# Redesigning an antibody Fv against a DUF1902 protein

The target is a bacterial DUF1902 domain-containing protein.

Target sequence: MEYVVTIAWDGEANVWTASSDDVKGLVLEAGSIDALMERVRHAVPELLTLNKQNTDDRTVLHFYIEKSERMYA

Starting Fv, numbered sequentially along each chain (H: heavy, L: light; target residues are unprefixed): VH: EVQLVQSGAEVKKPGASVKVSCKASGYSLLEIRIHWVRQAPGQGLEWIGGIEPLLDYTFYRRKFQGRVTMTADTSTSTVYMELSSLRSEDTAVYYCARSLVQKPQYFDYWGQGTLVTVSS VL: DVQVTQSPSSLSASVGDRVTITCRSSQSNSQSSGKVSISWYLHKPGKAPQLLIYEVSKRASGVPDRFSGSGSGTDFTLTISSLQPEDFATYYCQQSYGTRFTFGQGTKVEIK

Computed backbone of the complex, before any changes:
């Protein structure tokens, strides 16, 4: 099973956020990408179990990271 | 039946701390997020932050970062909010409210509210 | 923080009137609006707030069908098709974005 996790910068809150259409209820934040990915790795198994979604040793998380910045600010 | 029952009213002096409890029944704390929202006299609703016990995860509005701590005790199905360094403008009714972990974008049930009065 | 502005701040209406309250999300230069959800709450003095509408337009359990929500983009509306005496209250819109929430300032509805 492959689950997509999107990581994006929230400029209003000055944090990195994680969300997923594949992992129901995944909405998390952290001050750094490394901290956020660690939090996501711990959260996904718990959420998949709560949601009765497939969890096995072949489960893959795909992280997509996006940030936009103004070029001439 | 889903219920959120809060602890009673508190009177505090400036500089003190207050700890308000919110006991959930009808659902496991592991299935929900608990949020805290306050309303000062004559003001609207203000979101403070929340906790997701399943993930041991707290998230606070920046305004309250450093003054608020939220904890959960799953064995008693109770969430606590502690607000420190109280000022008179912290006088408000404090509500706990829940969202489902699977639908975290809205609050479907609310506690009865706890009046916290900060006065000298 | 994302700002949410309600209009009007207060209104007076008669039983049977159609009432419309609007909620506008602020515009931002941030890269993404994320997953935005709009909810509406009813709040009476001495009572806990009550969810009326979630996910823009879905009525919460037990909410009469005279309440409806609509909107898209940055503009959202709560409509009460025929105001009843029990609808005297303050109404709040709430926007969610990521893990965070912002309430509008409220609209007080008074029955003439």
């Amino acid at each position: 099973m492959e689950y997509v996790v999107t990581i994006a910068w929230d400029g209003e809150a000055n944090v990195w956020t994680a969300s997923s259409d594949d992992v129901k209820g995944l909405v998390l934040e952290a001050g750094s990408i490394d901290a956020l990915m660690e939090r996501v790795r711990h959260a996904v198994p718990e959420l998949l179990t709560l949601n009765k979604q497939n969890t096995d040793d072949r489960t893959v998380l795909h992280f997509y990271i996006e940030k936009s910045e103004r070029m001439y600010a | 039946e889903v219920q959120l029952v809060q602890s009673g009213a508190e009177v505090k002096k400036p500089g003190a701390s207050v700890k308000v409890s919110c006991k959930a029944s009808g659902y496991s704390l592991l299935e929900i997020r608990i949020h805290w929202v306050r309303q000062a006299p004559g003001q609207g609703l203000e979101w403070i932050g929340g906790i997701e016990p399943l993930l041991d995860y707290t998230f606070y509005r920046r305004k309250f970062q450093g003054r608020v701590t939220m904890t959960a005790d799953t064995s008693t199905s109770t969430v606590y909010m502690e607000l420190s360094s109280l000022r008179s403008e912290d006088t408000a009714v404090y509500y706990c409210a829940r969202s489902l972990v699977q639908k975290p974008q809205y609050f479907d049930y609310w506690g009865q509210g706890t009046l916290v009065t900060v006065s000298s | 923080d994302v700002q949410v502005t309600q209009s009007p701040s207060s209104l007076s209406a008669s039983v049977g009137d159609r009432v419309t309250i609007t909620c506008r999300s602020s515009q931002s230069n941030s890269q993404s609006s994320g997953k935005v959800s709009i909810s509406w709450y009813l709040h009476k003095p001495g009572k806990a707030p009550q969810l009326l509408i979630y996910e823009v337009s879905k009525r919460a359990s037990g909410v009469p069908d005279r309440f409806s929500g609509s909107g898209s983009g940055t503009d959202f509306t709560l409509t009460i098709s025929s105001l009843q005496p029990e609808d005297f209250a303050t109404y709040y819109c709430q926007q969610s974005y990521g893990t965070r929430f912002t309430f509008g300032q409220g609209t007080k509805v008074e029955i003439k």

All structures and effects on binding here are a computer model's predictions, not measurements.

## H:Q102I + L:Q31Y

Problem: H:Gln102 in CDR-H3 rests against Lys24 and hydrogen-bonds to Asn51, while L:Gln31 in CDR-L1 grazes Ser68. How do isoleucine and tyrosine compare?

Solution: Predicted affinity decreases, so the starting Fv remains the template. H:Ile102 contacts Leu50 and Asn51, and L:Tyr31 brushes Ala8 and Trp9. The lost hydrogen bond may matter, but neither change is tested alone.

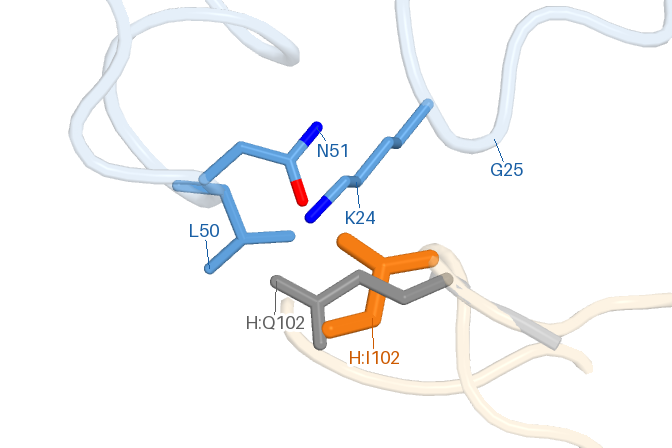
H:Q102I, with the old side chain gray, the new one orange, and target residues Lys24, Gly25, Leu50 and Asn51 blue. Only one of the repeated predictions is pictured each time, with dashes for its possible hydrogen bonds; the text follows the consensus of the predictions, so the two can differ.

## L:S33P

Problem: L:Ser33 in CDR-L1 has no steady target contact. What does a rigid proline do here?

Solution: Predicted binding is about the same, and the template stays. L:Pro33 meets Thr17, apparently to little effect.

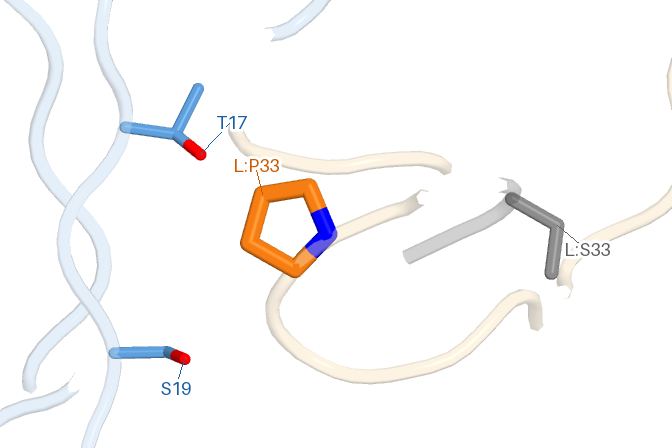
L:S33P near Thr17 and Ser19, with the old binder overlaid on the new pose.

## L:Q31D

Problem: L:Gln31 only skims Ser68. Does a shorter, negatively charged aspartate make a difference?

Solution: The calculation has no real preference, so glutamine stays. L:Asp31 finds no lasting partner, although H:Leu54 gains contact with Leu50.

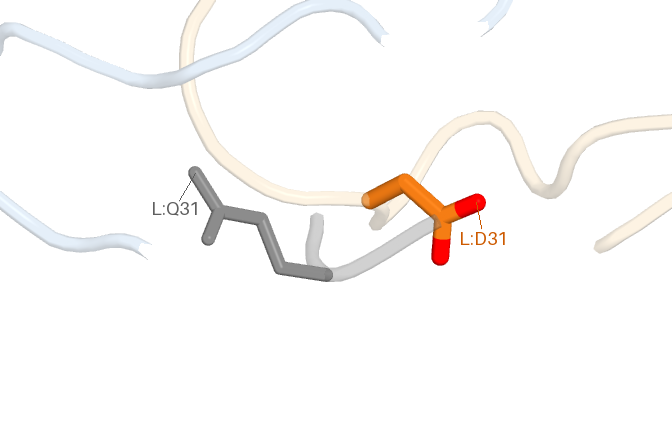
L:Q31D in overlay, with no target residue close enough to draw.

## L:Y97K

Problem: L:Tyr97 in CDR-L3 lies against Asp10. What happens when lysine replaces the ring?

Solution: Predicted affinity increases, and this variant becomes the template. L:Lys97 makes only glancing contact with Asp10, while H:Leu54 picks up Leu50. A positive charge plausibly suits the acidic neighborhood of Asp10 and Glu12, since electrostatic attraction needs no tight packing.

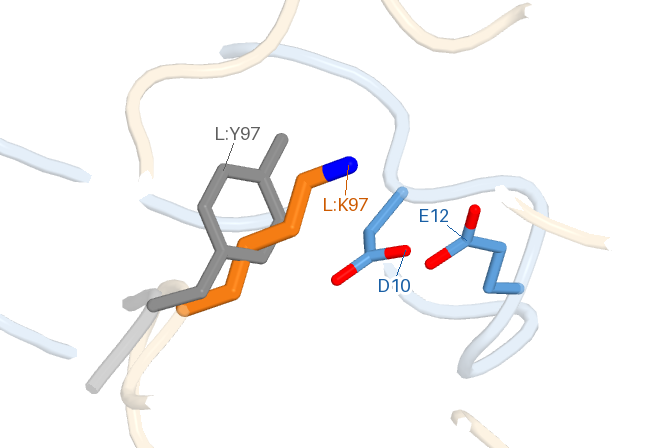
L:Y97K with Asp10 and Glu12.

## L:Q31D

Problem: In this template, L:Gln31 has no consistent target contact. How does aspartate fare now?

Solution: The variant draws level in silico and is not kept. L:Asp31 also lacks a partner, which probably leaves its charge little to do.

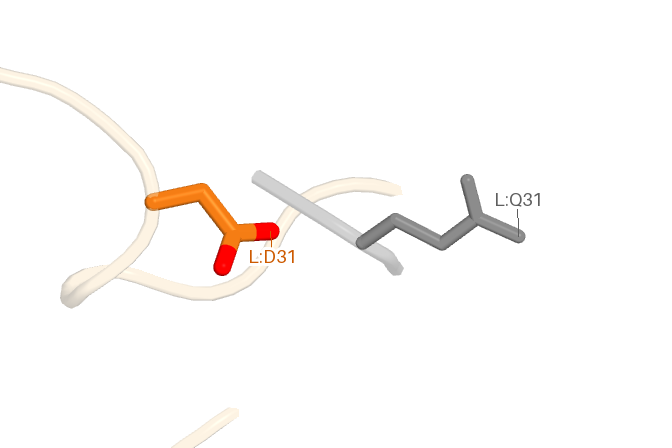
An overlay of L:Q31D, with no target residue nearby.

## H:Y57F

Problem: H:Tyr57 in CDR-H2 sits against Leu28 and Arg39 and hydrogen-bonds to the Glu29 backbone. What follows from removing its hydroxyl?

Solution: Phenylalanine is predicted to bind better and joins the template. The hydrogen bond goes, but the ring lies across Leu28, Glu29 and Arg39. A hydroxyl must shed water to enter an interface, and this one's bond may not repay that cost.

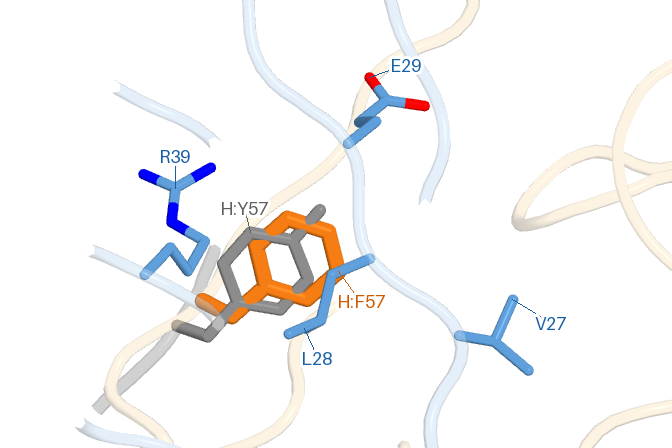
H:Y57F beside Val27, Leu28, Glu29 and Arg39.

## L:N29R + L:S30W

Problem: Neither L:Asn29 nor L:Ser30 in CDR-L1 steadily touches the target. What do the much larger arginine and tryptophan bring?

Solution: Predicted affinity holds steady, as does the template. Neither new residue engages the target, suggesting that size alone cannot recruit this stretch of the loop.

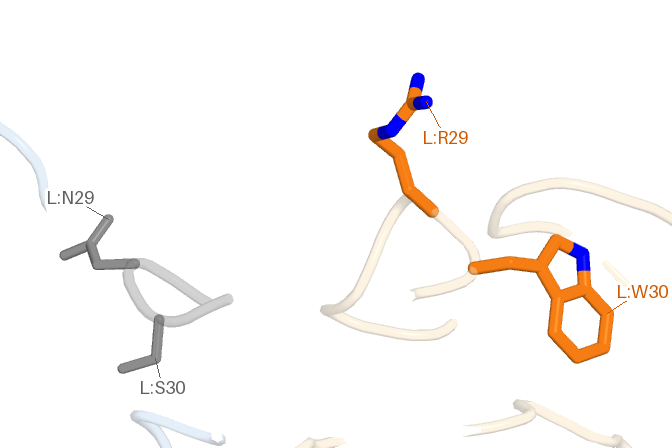
L:N29R + L:S30W in overlay, with no target residue in drawing range.

## H:V101F + L:S30T

Problem: H:Val101 in CDR-H3 leans on Leu50, whereas L:Ser30 has no regular partner. How do phenylalanine and threonine perform?

Solution: The pair comes out behind in the prediction and is dropped. H:Phe101 reaches Leu47 as well as Leu50, L:Thr30 stays unengaged, and L:Asp1 loses its hydrogen bond to Glu12. The ring may be too bulky against this helix, though the contacts do not establish a cause.

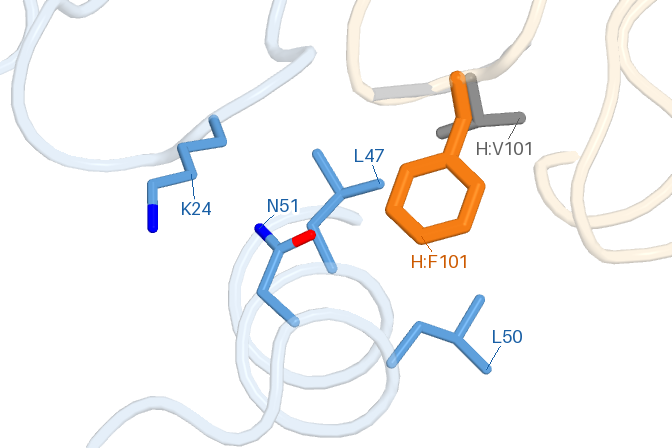
H:V101F among Lys24, Leu47, Leu50 and Asn51.

## H:Q102E + L:G98L

Problem: H:Gln102 hydrogen-bonds to Asn51, and L:Gly98 in CDR-L3 just brushes Val27. What do glutamate and leucine do?

Solution: The prediction is essentially a tie, so neither is adopted. H:Glu102 keeps only faint contacts, while L:Leu98 settles against Thr17 and Val27. Added packing may offset the lost hydrogen bond.

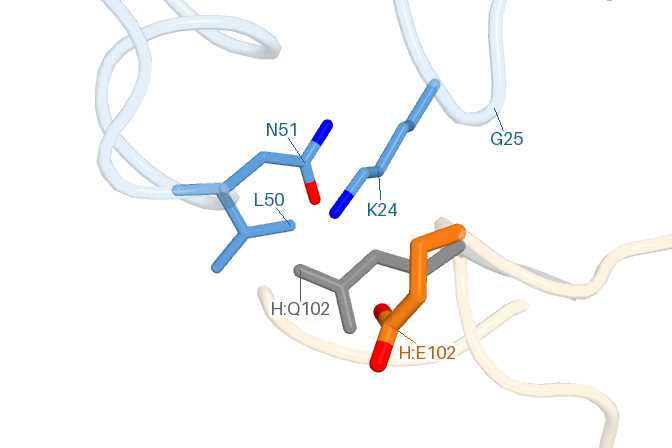
H:Q102E with Lys24, Gly25, Leu50 and Asn51.

## L:Q31L + L:G34K

Problem: In CDR-L1, L:Gln31 now grazes Trp9, Gly11 and Ser68, and L:Gly34 has no stable contact. What comes of leucine and lysine?

Solution: Modelled binding is comparable, and the template stands. L:Leu31 meets Ser68 and Arg70, while L:Lys34 touches Thr17 and forms a salt bridge with Asp10. The contacts do not explain why these additions bring no gain.

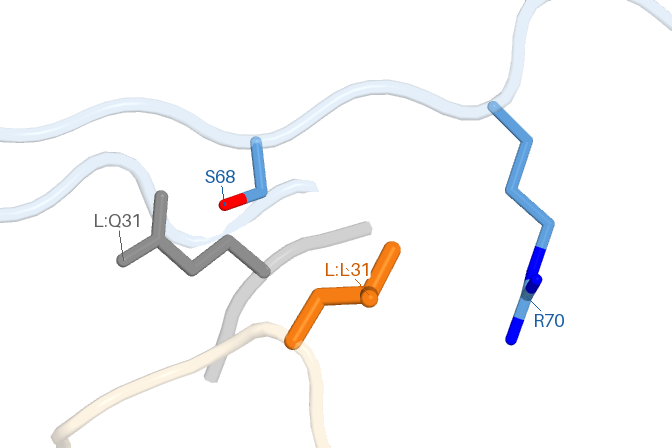
L:Q31L in overlay beside Ser68 and Arg70.

## L:S33P

Problem: L:Ser33 now lightly touches Ala8 and Thr17. Does proline matter in this setting?

Solution: It is neither favored nor disfavored by the calculation, so serine remains. L:Pro33 rests on Asp10, a charged partner that probably offers a nonpolar ring little.

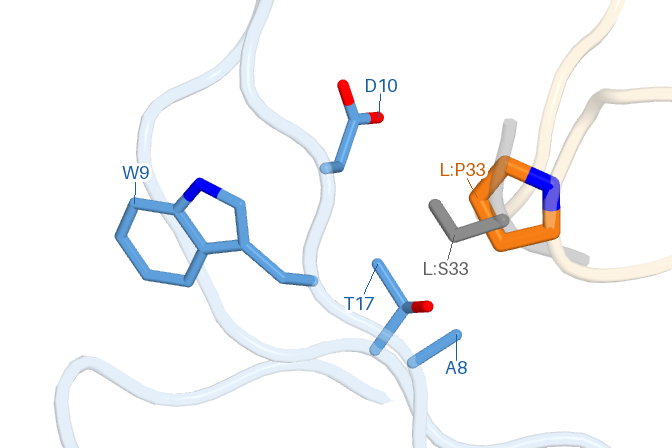
L:S33P near Ala8, Trp9, Asp10 and Thr17.

## H:P104L + L:K35G

Problem: H:Pro104 in CDR-H3 contacts Val27, and L:Lys35 in CDR-L1 forms a salt bridge with Asp21. What happens with leucine and glycine?

Solution: This variant outperforms the template in silico and replaces it. H:Leu104 covers Gly25 and Val27, while L:Gly35 gives up the salt bridge. Elsewhere, L:Ser33 bonds to the Ser20 backbone, H:Leu54 reaches Leu50, and H:Leu55 reaches Leu47. Broader hydrophobic packing may outweigh the lost charge pair, but either change could be responsible.

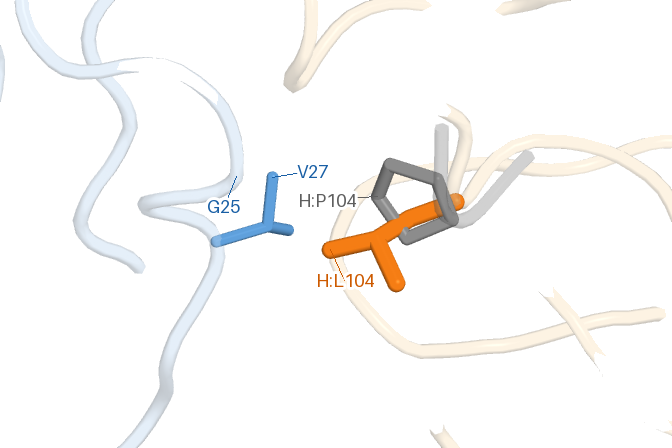
H:P104L with Gly25 and Val27.

## H:F57Y + L:T99W

Problem: H:Phe57 spans Leu28, Glu29 and Arg39. L:Thr99 in CDR-L3 touches Val27 and Leu28 and hydrogen-bonds to Glu29. How do tyrosine and tryptophan compare?

Solution: The variant is predicted to bind worse and is set aside. Both positions lose Glu29, and L:Trp99 also leaves Leu28. It bonds to the Val27 backbone, while H:Arg33 shifts from there to Gly25. The large indole may disturb an existing network, though the restored hydroxyl could contribute.

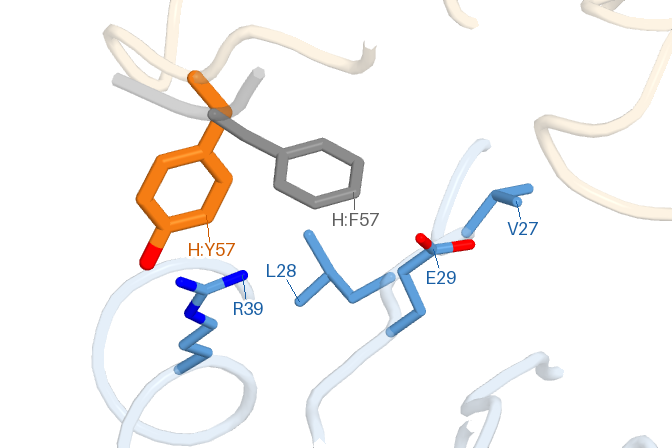
H:F57Y alongside Val27, Leu28, Glu29 and Arg39.

## H:R33L + L:R100H

Problem: H:Arg33 in CDR-H1 hydrogen-bonds to the Val27 backbone. L:Arg100 in CDR-L3 contacts Ala13 and forms a salt bridge with Glu29. What do leucine and histidine do in their places?

Solution: Predicted affinity decreases sharply, so both arginines stay. H:Leu33 has no steady contact, and L:His100 bonds to Asp10 instead. Losing two polar links to the same target strand is a likely cause, with each one's share unknown.

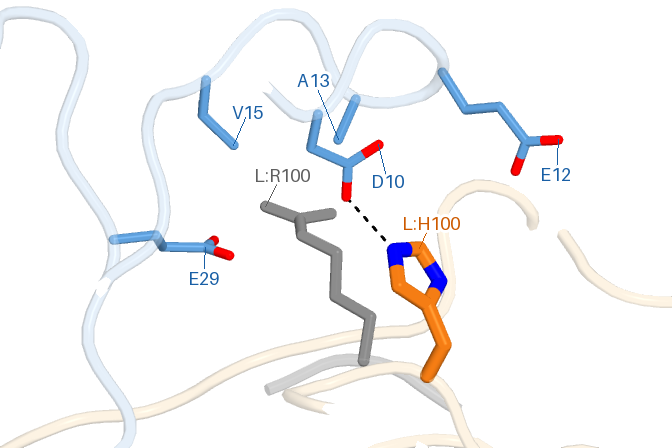
L:R100H amid Asp10, Glu12, Ala13, Val15 and Glu29.

## H:F57E

Problem: H:Phe57 lies against Leu28, Glu29 and the positively charged Arg39. How does glutamate fare there?

Solution: It is disfavored by the calculation and discarded. H:Glu57 forms a salt bridge with Arg39 but loses contact with Glu29. Repulsion from Glu29 and the cost of burying a charge could explain this, consistent with phenylalanine also beating the more polar tyrosine.

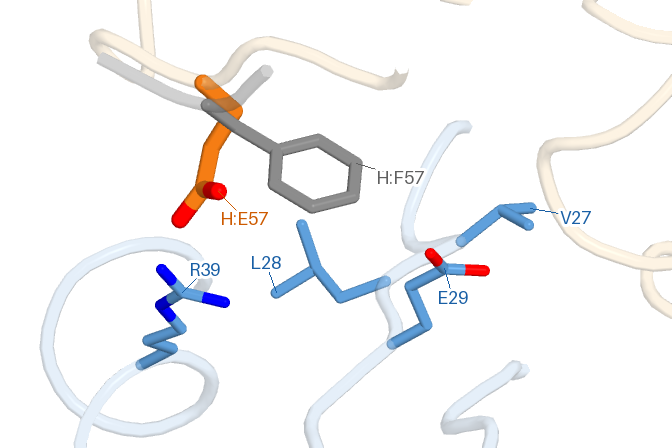
H:F57E with Val27, Leu28, Glu29 and Arg39.

## H:L55M + L:T99I

Problem: H:Leu55 in CDR-H2 nestles against Ala43, Glu46 and Leu47, while L:Thr99 contacts Val27 and Leu28 and bonds to Glu29. What follows from methionine and isoleucine?

Solution: The pair falls far behind in the prediction, leaving the template intact. H:Met55 trades Glu46 and Leu47 for Leu28, and L:Ile99 keeps its packing but cannot make the hydrogen bond. Poorer helix coverage, the missing hydroxyl, or both may be responsible.

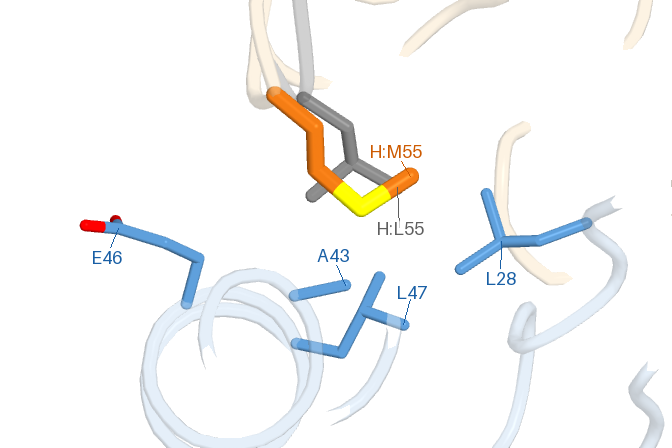
H:L55M near Leu28, Ala43, Glu46 and Leu47.

## L:S33P

Problem: L:Ser33 now hydrogen-bonds to Asp21 and the Ser20 backbone. What does proline do in this arrangement?

Solution: Predicted binding hardly moves, and serine is retained. L:Pro33 loses those bonds and simply rests against Asp21, suggesting that they add little net stability.

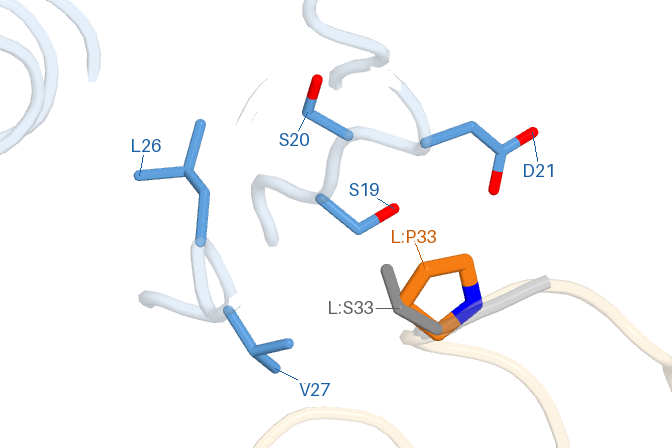
L:S33P with Ser19, Ser20, Asp21, Leu26 and Val27.

## H:R33Y

Problem: H:Arg33 donates a hydrogen bond to the Val27 backbone. How does tyrosine, another potential donor, perform?

Solution: It underperforms by a wide margin in silico and is rejected. H:Tyr33 only grazes Gly25 and Val27, and H:Leu104 loses Gly25. Since leucine also misses the backbone bond, arginine's long reach and donor groups appear important.

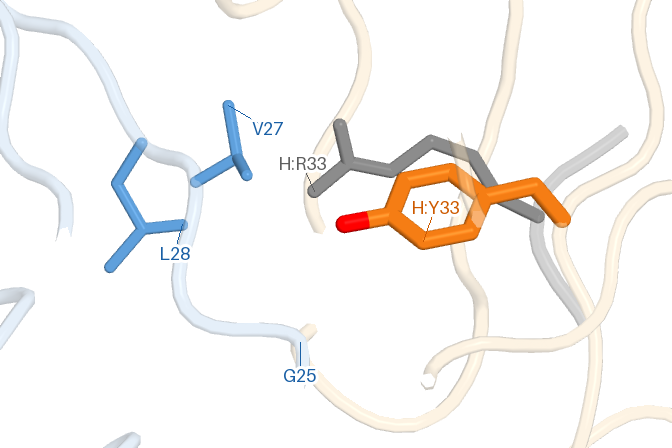
H:R33Y beside Gly25, Val27 and Leu28.

## The resulting design and the target's preferences

The best design carries H:Y57F + H:P104L + L:K35G + L:Y97K. It is predicted to bind far better than the starting Fv, with a confidently modelled interface.

Final sequence: VH: EVQLVQSGAEVKKPGASVKVSCKASGYSLLEIRIHWVRQAPGQGLEWIGGIEPLLDFTFYRRKFQGRVTMTADTSTSTVYMELSSLRSEDTAVYYCARSLVQKLQYFDYWGQGTLVTVSS VL: DVQVTQSPSSLSASVGDRVTITCRSSQSNSQSSGGVSISWYLHKPGKAPQLLIYEVSKRASGVPDRFSGSGSGTDFTLTISSLQPEDFATYYCQQSKGTRFTFGQGTKVEIK

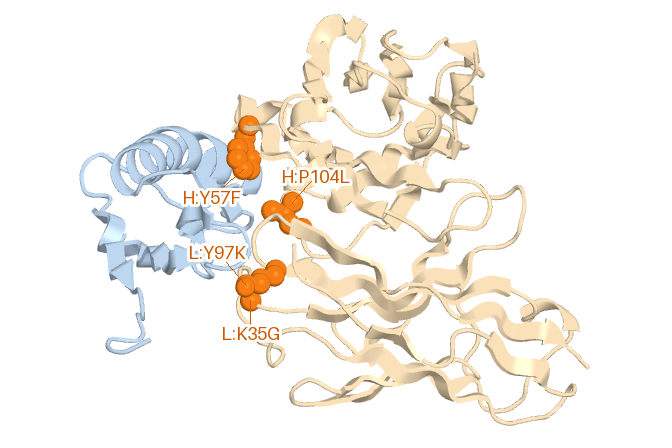
The final complex, with the target pale blue, the binder pale orange, and side chains that differ from the start as orange spheres.

The predictions favor a binder that grips the Val27–Glu29 strand. H:Arg33 bonds to its backbone, the small hydroxyl-bearing L:Thr99 and the positive L:Arg100 engage Glu29, and the nonpolar H:Phe57 and H:Leu104 supply packing. Single changes support H:Arg33 and H:Phe57, whereas evidence for the others comes from pairs.

Along the Ala43–Asn51 helix, the favored design places aliphatic side chains at H:Leu54, H:Leu55 and H:Val101, with the amide of H:Gln102 bonding to Asn51. Near Asp10, the calculation prefers the positive L:Lys97, which forms a salt bridge in the final model.

The predictions argue against replacing H:Arg33 or making H:Phe57 more polar. More tentatively, they discourage enlarging H:Val101 or L:Thr99 and exchanging H:Leu55 or L:Arg100. Changes from L:Asn29 through L:Gly34 bring no predicted gain, even when they add contacts.